# Fitting a minibinder to nucleoside 2-deoxyribosyltransferase

On the surface of nucleoside 2-deoxyribosyltransferase from Actinomycetes lies a patch of largely hydrophobic strands, bordered by loops that offer acidic side chains and exposed backbone. A 75-residue minibinder with three helices covers this patch. Every structure and binding effect described here is computed rather than measured, so however believable, each remains a prediction.

Target sequence: MMTTIFVAAPKPRTWPLTLDQFAARLGERWPQAEIFAHHAPVSDEDYLDFQLELEGMTRTASYYDRSNLILSDGDPEFWADTIVWFLGLLPAGADAVAMVEVNPEYTAPIPPGADAETIRTLLDGLAEAE

Starting binder: RRREYRESYRLYEEVFREELRGFPRERYRHLYRAFRAEFLPAIYYGGRYEFSRSEFRDILRRVIDEDDRYRRRFR

Folding the sequences together gives this model.
């Protein structure tokens, strides 16, 4: 099932990962990624919008300074490896929660050291929760 | 809560289509993501599941205005 996936630092915590640091790590993993700087006028936050070529397809995502990653144009199976990579950029023990847009009243902490299968199963479960 | 969000989601899509009628395809896709991104933090951090049509319209117009001023390649 395709939905927007939201991976966030749980309030009131933030991550130390800045936009500049995120962009550098993104460029290491995907040298051809196109990255654009934006400002969100309602939340008054800066973010990066970026495009990745994964499995022969262009996919889009956003990273907000020290606070969250938003993944579009895919499903949990597609994005799970990218989420594992992203969590590896955070310090050991950093908290992260997941939410999916189609079912946003249900959130879940991401277990420390979660692999791609754990992430996929967690997100599928969130999408189907009742 | 899930029902409340689904009702707001329908308004979200209606407002988006109304306000962006005739926009170029690439700009439409970008604005769709930027518009959605304003709401996901509000839902998670603020606990909001219900939004009015006028709120969606106001937020979308602010997103469009910002996009008109500040789209710039970071690298």

Each candidate makes a few substitutions in the template, the best design so far, and is compared with it. Substitutions carry forward only when a candidate becomes the new template. Target residues are always labelled as such; all others belong to the binder.

## Along the target's loops

What happens with asparagine in place of Arg2, phenylalanine in place of Glu38 and leucine in place of Arg72?

Prediction: The candidate is expected to be a weaker binder. It has no reliable pose, so only the old contacts offer clues. Glu38, on helix 2, hydrogen-bonds to the backbone of target Val42 and Ser43, which a phenylalanine side chain cannot do. Arg2 and Arg72 also make hydrogen bonds, so the blame may be shared.

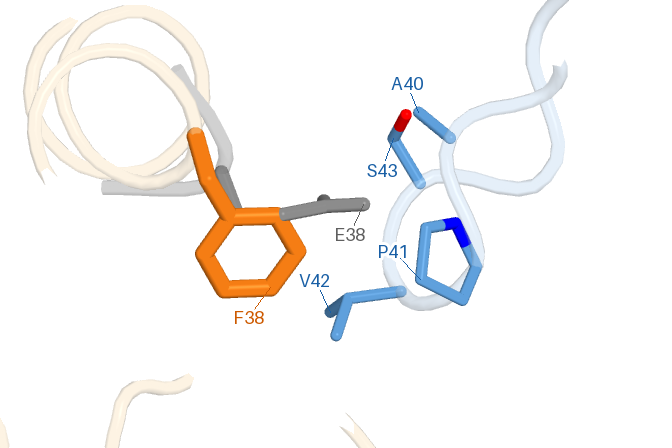
Phenylalanine in place of Glu38 near target Val42 and Ser43, with the old side chain gray, the new one orange and target residues blue. Each close-up shows one of several predicted models, with close polar atoms joined by dashes; only those that persist from model to model count as bonds in the text.

How does the binder fare with asparagine in place of Tyr5 and tyrosine in place of Arg73?

Prediction: The modelled interface deteriorates. Tyr5, on helix 1, rests against target Pro104 and bonds to the backbone of target Glu101, while Arg73, on helix 3, forms a salt bridge with target Glu34. Neither replacement keeps a lasting contact, which probably loosens both ends.

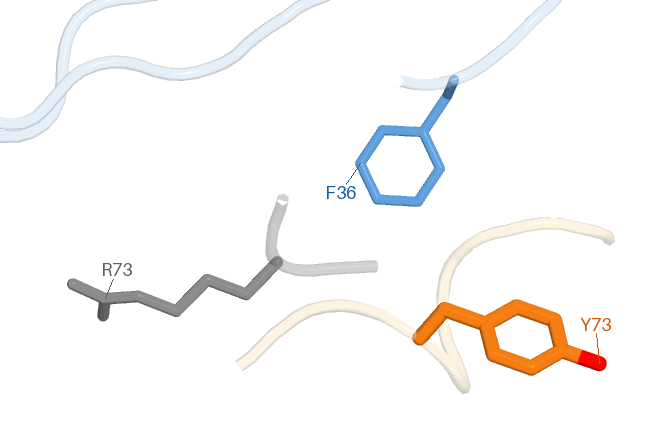
Tyrosine in place of Arg73 near target Phe36, with the old binder laid onto the new pose.

What about glutamine in place of Tyr45, asparagine in place of Val63 and glutamate in place of Asp67?

Prediction: This candidate is predicted to bind worse, and its placement is uncertain. In the template, Tyr45 lies against target Lys11 and bonds to the backbone of target Ala9 and Ser67, while Val63 meets target Pro41. Polar amides may replace that packing poorly.

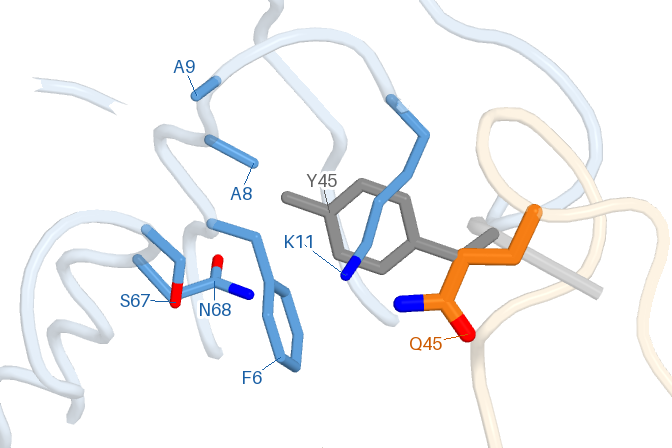
Glutamine in place of Tyr45, with target Ala9, Lys11 and Ser67.

What follows from threonine in place of Arg1 and proline in place of Ile43?

Prediction: The design comes out behind. Arg1's contact with target Glu105 disappears, as does Ile43's packing against target Met99 and Pro104. Proline lacks a backbone amide hydrogen and may distort helix 2, which would fit neighbouring Tyr44 losing target Phe6.

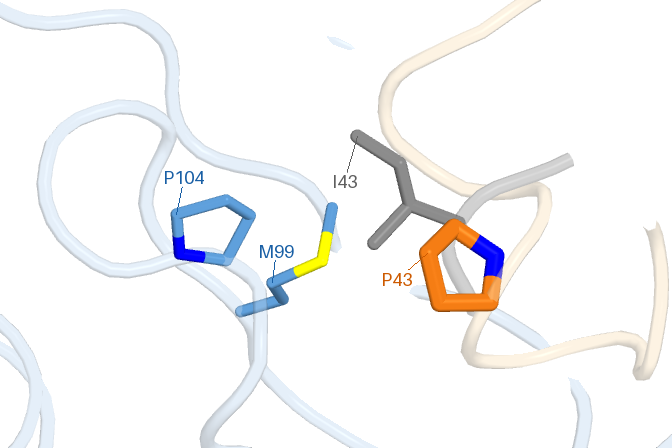
Proline in place of Ile43, beside target Met99 and Pro104.

## Helix 3 and the edge of the site

Where do tyrosine in place of both Glu38 and Glu66, and lysine in place of Phe74, leave the design?

Prediction: Weaker binding is expected, and no dependable pose emerges. The substitutions remove the loop-binding carboxylate at 38, alter a contact with target His39 and Pro41, and put a charge where Phe74 meets target Ile35, Phe36 and Leu48. Any of these could matter.

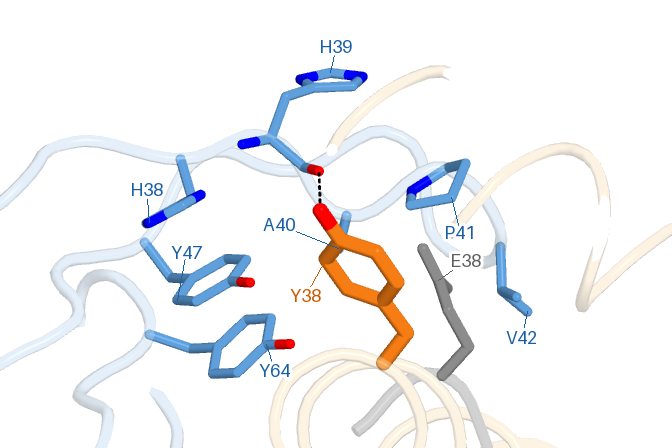
Tyrosine in place of Glu38, with target Ala40, Val42 and Tyr64.

What is the effect of leucine in place of Asp67 and asparagine in place of Phe74?

Prediction: The candidate falls behind the template. Position 67 only grazes target His38 either way, whereas Asn74 loses the phenylalanine's hydrophobic contacts and its backbone bond to target Ile35. That loss is the likelier cause.

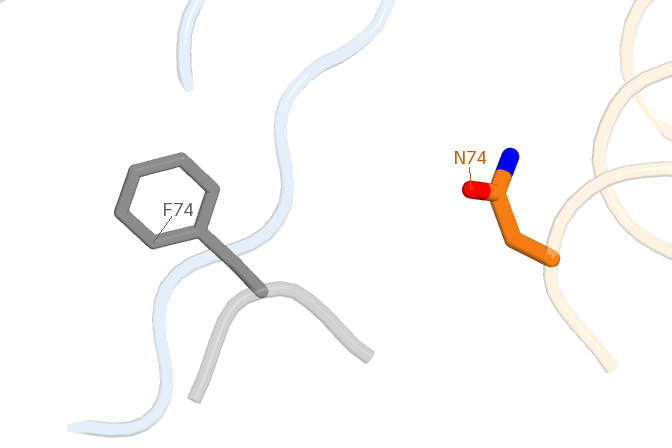
Asparagine in place of Phe74, with the old binder laid onto the new pose.

How about leucine in place of Tyr12, aspartate in place of Glu66 and alanine in place of Arg73?

Prediction: Expected binding is about the same, so the template stays. Tyr12 has little contact to lose, and Asp66 trades packing for a hydrogen bond to target His38. Ala73 gives up the salt bridge to target Glu34, suggesting that it is dispensable or compensated here.

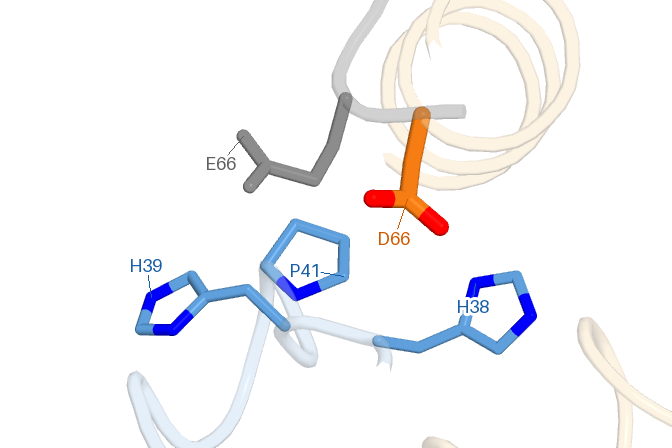
Aspartate in place of Glu66, near target His38, His39 and Pro41.

What comes of lysine in place of Arg36, methionine in place of Ile59 and tryptophan in place of Tyr70?

Prediction: The modelled interface improves, and this becomes the template. Lys36 preserves the hydrogen bond to target Thr4 and the salt bridge to target Glu101, and Met59 still meets target Val42. Where Tyr70 hardly reaches the surface, the larger Trp70 lies against target Phe36 and His38 and bonds to the backbone of target Ala37. The indole plausibly drives the gain, though no candidate isolates it.

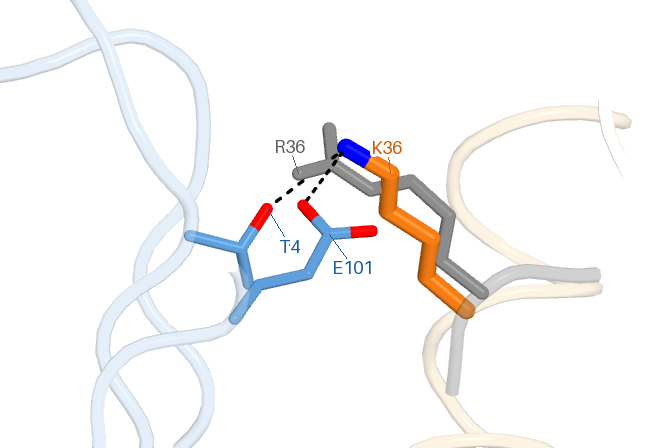
Lysine in place of Arg36, with target Thr4 and Glu101.

## Helix 2 and the central strands

What happens with serine in place of Arg1 and glycine in place of Ala37?

Prediction: The candidate is predicted to bind far better and takes over as template. The contacts do not explain this: Ser1 only brushes target Glu105, and Gly37 has less contact with target Tyr64 than alanine does. Removing a methyl group might ease crowding against the strands, but that is conjecture.

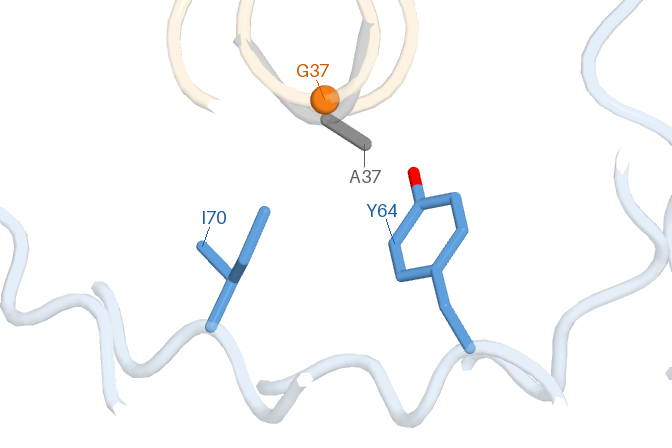
Glycine in place of Ala37, near target Tyr64 and Ile70.

How does the design respond to leucine in place of Tyr44 and serine in place of Glu66?

Prediction: It comes out far behind. Tyr44 spreads across target Phe6, Ala8, Val97, Met99 and Thr107, of which leucine reaches only Met99. Ser66 still touches target Pro41 and adds a bond to the backbone of target His39, so the missing ring is the main suspect. Hydrophobicity without reach seems insufficient here.

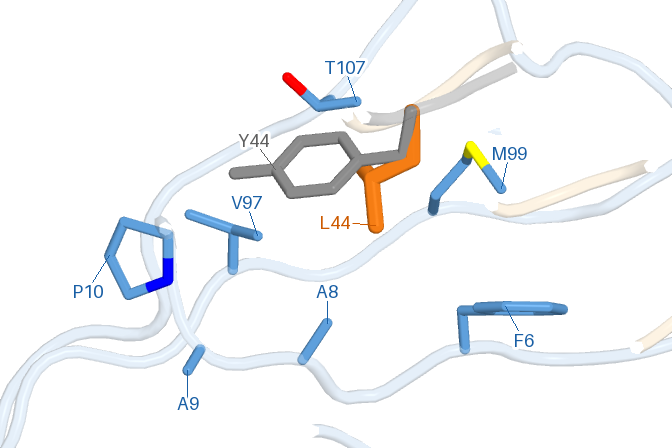
Leucine in place of Tyr44, with target Phe6, Ala8, Val97 and Met99.

What about lysine in place of Tyr5 and threonine in place of Ile43?

Prediction: A weaker binder is expected. Lys5 meets target Glu105 instead of target Glu101 and Pro104, and the smaller, more polar Thr43 lets go of target Met99 and Pro104. Both original residues seem better suited to covering that proline's nonpolar ring.

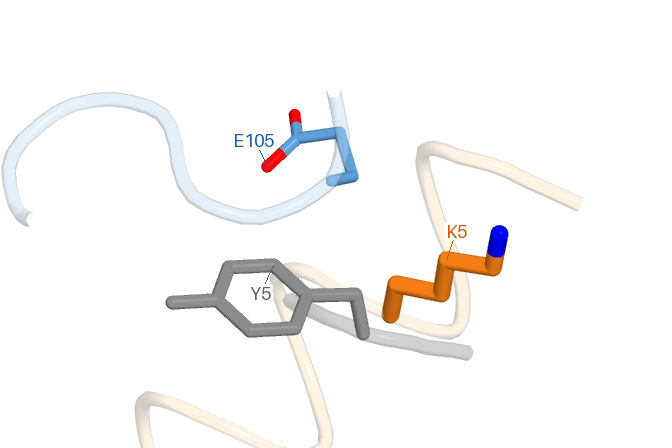
Lysine in place of Tyr5 near target Glu105, with the old binder laid onto the new pose.

What results from tyrosine in place of both Glu38 and Met59, with glycine in place of Arg62?

Prediction: The modelled interface deteriorates sharply. Tyr59 maintains contact with target Val42, but Tyr38 loses the hydrogen bonds to that loop and Gly62 scarcely reaches target Pro41. Two helices thus loosen their hold on the same loop, and glycine may also destabilize helix 3.

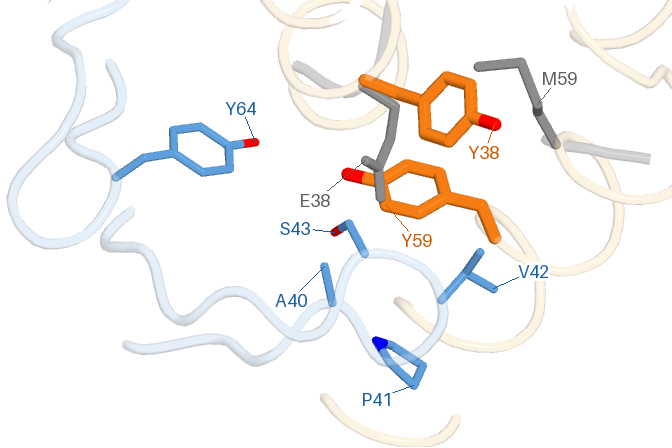
Tyrosine in place of Glu38 and Met59, around target Pro41, Val42 and Ser43.

How do tryptophan in place of Glu38 and isoleucine in place of Leu40 fare?

Prediction: The pair is predicted to bind far worse. Trp38 makes none of glutamate's hydrogen bonds. Leu40 spans target Thr4, Phe6, Met99 and Glu101, whereas isoleucine, branched closer to the backbone, retains only target Phe6. Tyr44 also loses target Phe6 and Ala8, suggesting that helix 2 sits less snugly.

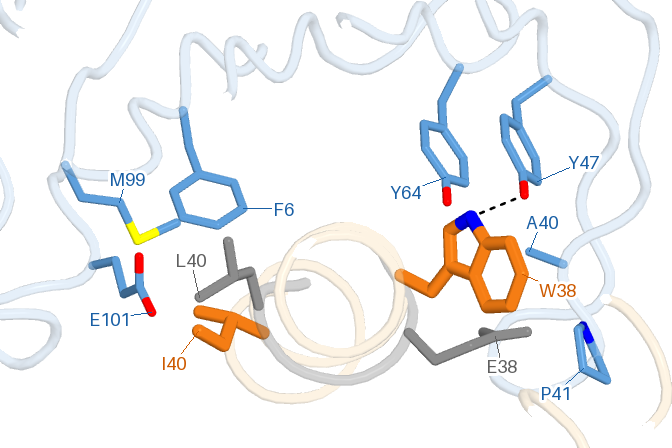
Tryptophan in place of Glu38 and isoleucine in place of Leu40, with target Phe6, Tyr64 and Met99.

What follows from methionine in place of the binder's Pro41 and alanine in place of Arg62?

Prediction: This is expected to be a stronger binder, and it becomes the template. Met41 keeps target Phe6 and extends to target Ser43 and Tyr64, while Tyr44 gains hydrogen bonds to the backbone of target Ala9 and Lys11. A flexible, helix-friendly residue may fill this space better than proline. Ala62 still touches target Pro41, and losing arginine's hydrogen bond there appears affordable.

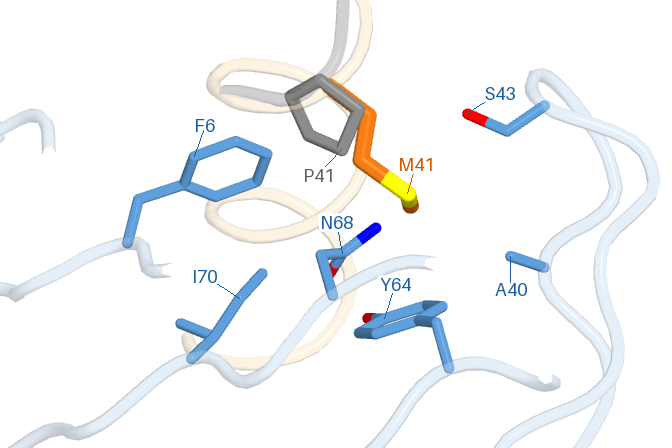
Methionine in place of Pro41, among target Phe6, Ser43 and Tyr64.

## Helix 1 and the acidic rim

What is the effect of lysine in place of Tyr9 and phenylalanine in place of Tyr49?

Prediction: The candidate comes out behind. Lys9 forms a salt bridge with target Glu101, replacing tyrosine's packing and hydrogen bond, while Phe49, in a loop, meets target Pro104 and Glu105. The charge pair may not repay the lost ring, although Trp70 also loses a hydrogen bond to target His38.

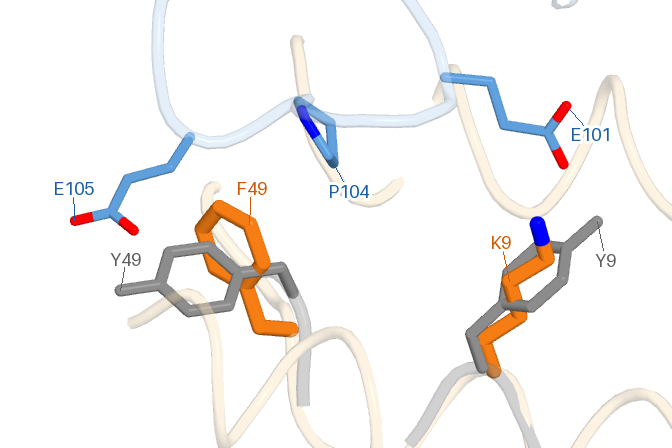
Phenylalanine in place of Tyr49 and lysine in place of Tyr9, with target Glu101, Pro104 and Glu105.

Where do lysine in place of Ser1 and leucine in place of Glu13 lead?

Prediction: The modelled interface holds about level, and the template stays. Lys1 reaches target Glu105 and Lys36 renews contact with target Thr4, while position 13 remains disengaged. A contact from the chain's tip may be too mobile to add much.

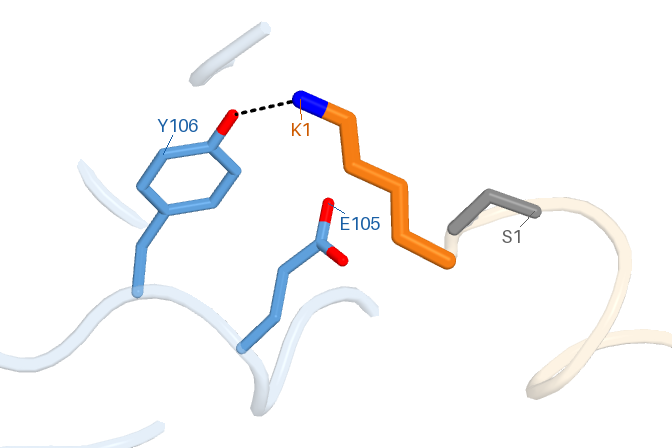
Lysine in place of Ser1, near target Glu105 and Tyr106.

What comes of histidine in place of Arg2 and glutamine in place of His30?

Prediction: Expected binding is essentially unchanged, and neither substitution is kept. His2 loses the bond to the backbone of target Ala129, and Gln30 only skims target His38. Both original contacts appear peripheral.

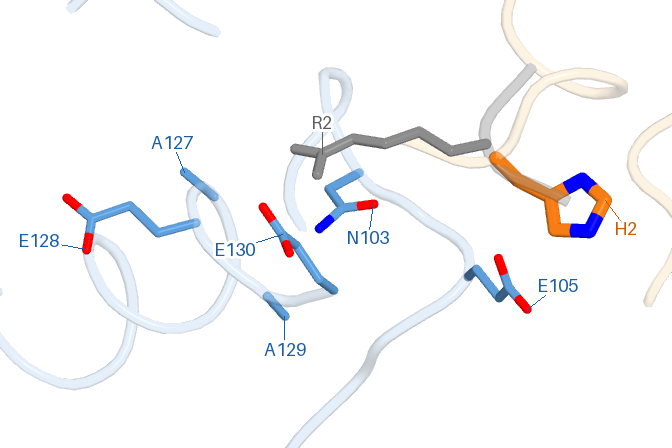
Histidine in place of Arg2, with target Asn103, Glu105 and Ala129.

## The whole interface

The best design is the candidate that introduces Met41 and Ala62, and it inherits Ser1, Lys36, Gly37, Met59 and Trp70. It is predicted to bind far better than the starting binder, with a confidently modelled interface.

Final binder: SRREYRESYRLYEEVFREELRGFPRERYRHLYRAFKGEFLMAIYYGGRYEFSRSEFRDMLRAVIDEDDRWRRRFR

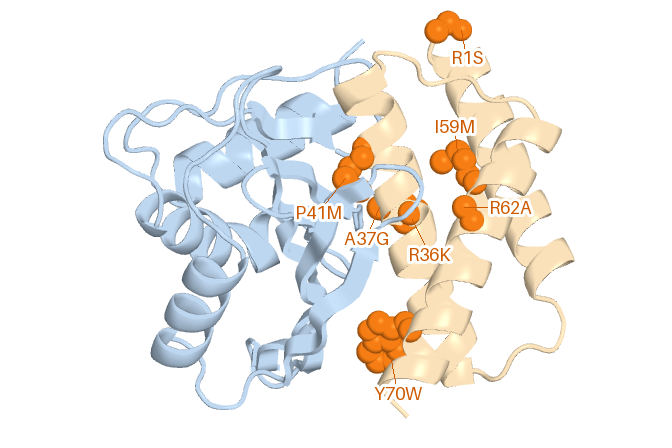
The final complex, with the target pale blue, the binder pale orange and side chains that differ from the start as orange spheres.

The predictions favor a binder anchored by helix 2, with Leu40, a long hydrophobic residue such as Met41 and the broad ring of Tyr44 gathered around target Phe6. Alongside them, they favor a tiny residue at 37, glutamate at 38 to hydrogen-bond with target Val42 and Ser43, and a positive charge at 36 facing target Glu101. Around this core, the preferred design has nonpolar Ile43, tyrosines at 5, 9 and 45, and tryptophan at 70 against target His38. Positions 1, 2 and 30 appear more forgiving.

Because substitutions always come in groups, these preferences are inferences. Within that limit, the predictions argue against aromatic residues at 38, a smaller side chain at 44, isoleucine at 40, proline or threonine at 43, and trading the rim's tyrosines for amides or lysine, even beside the target's acidic residues.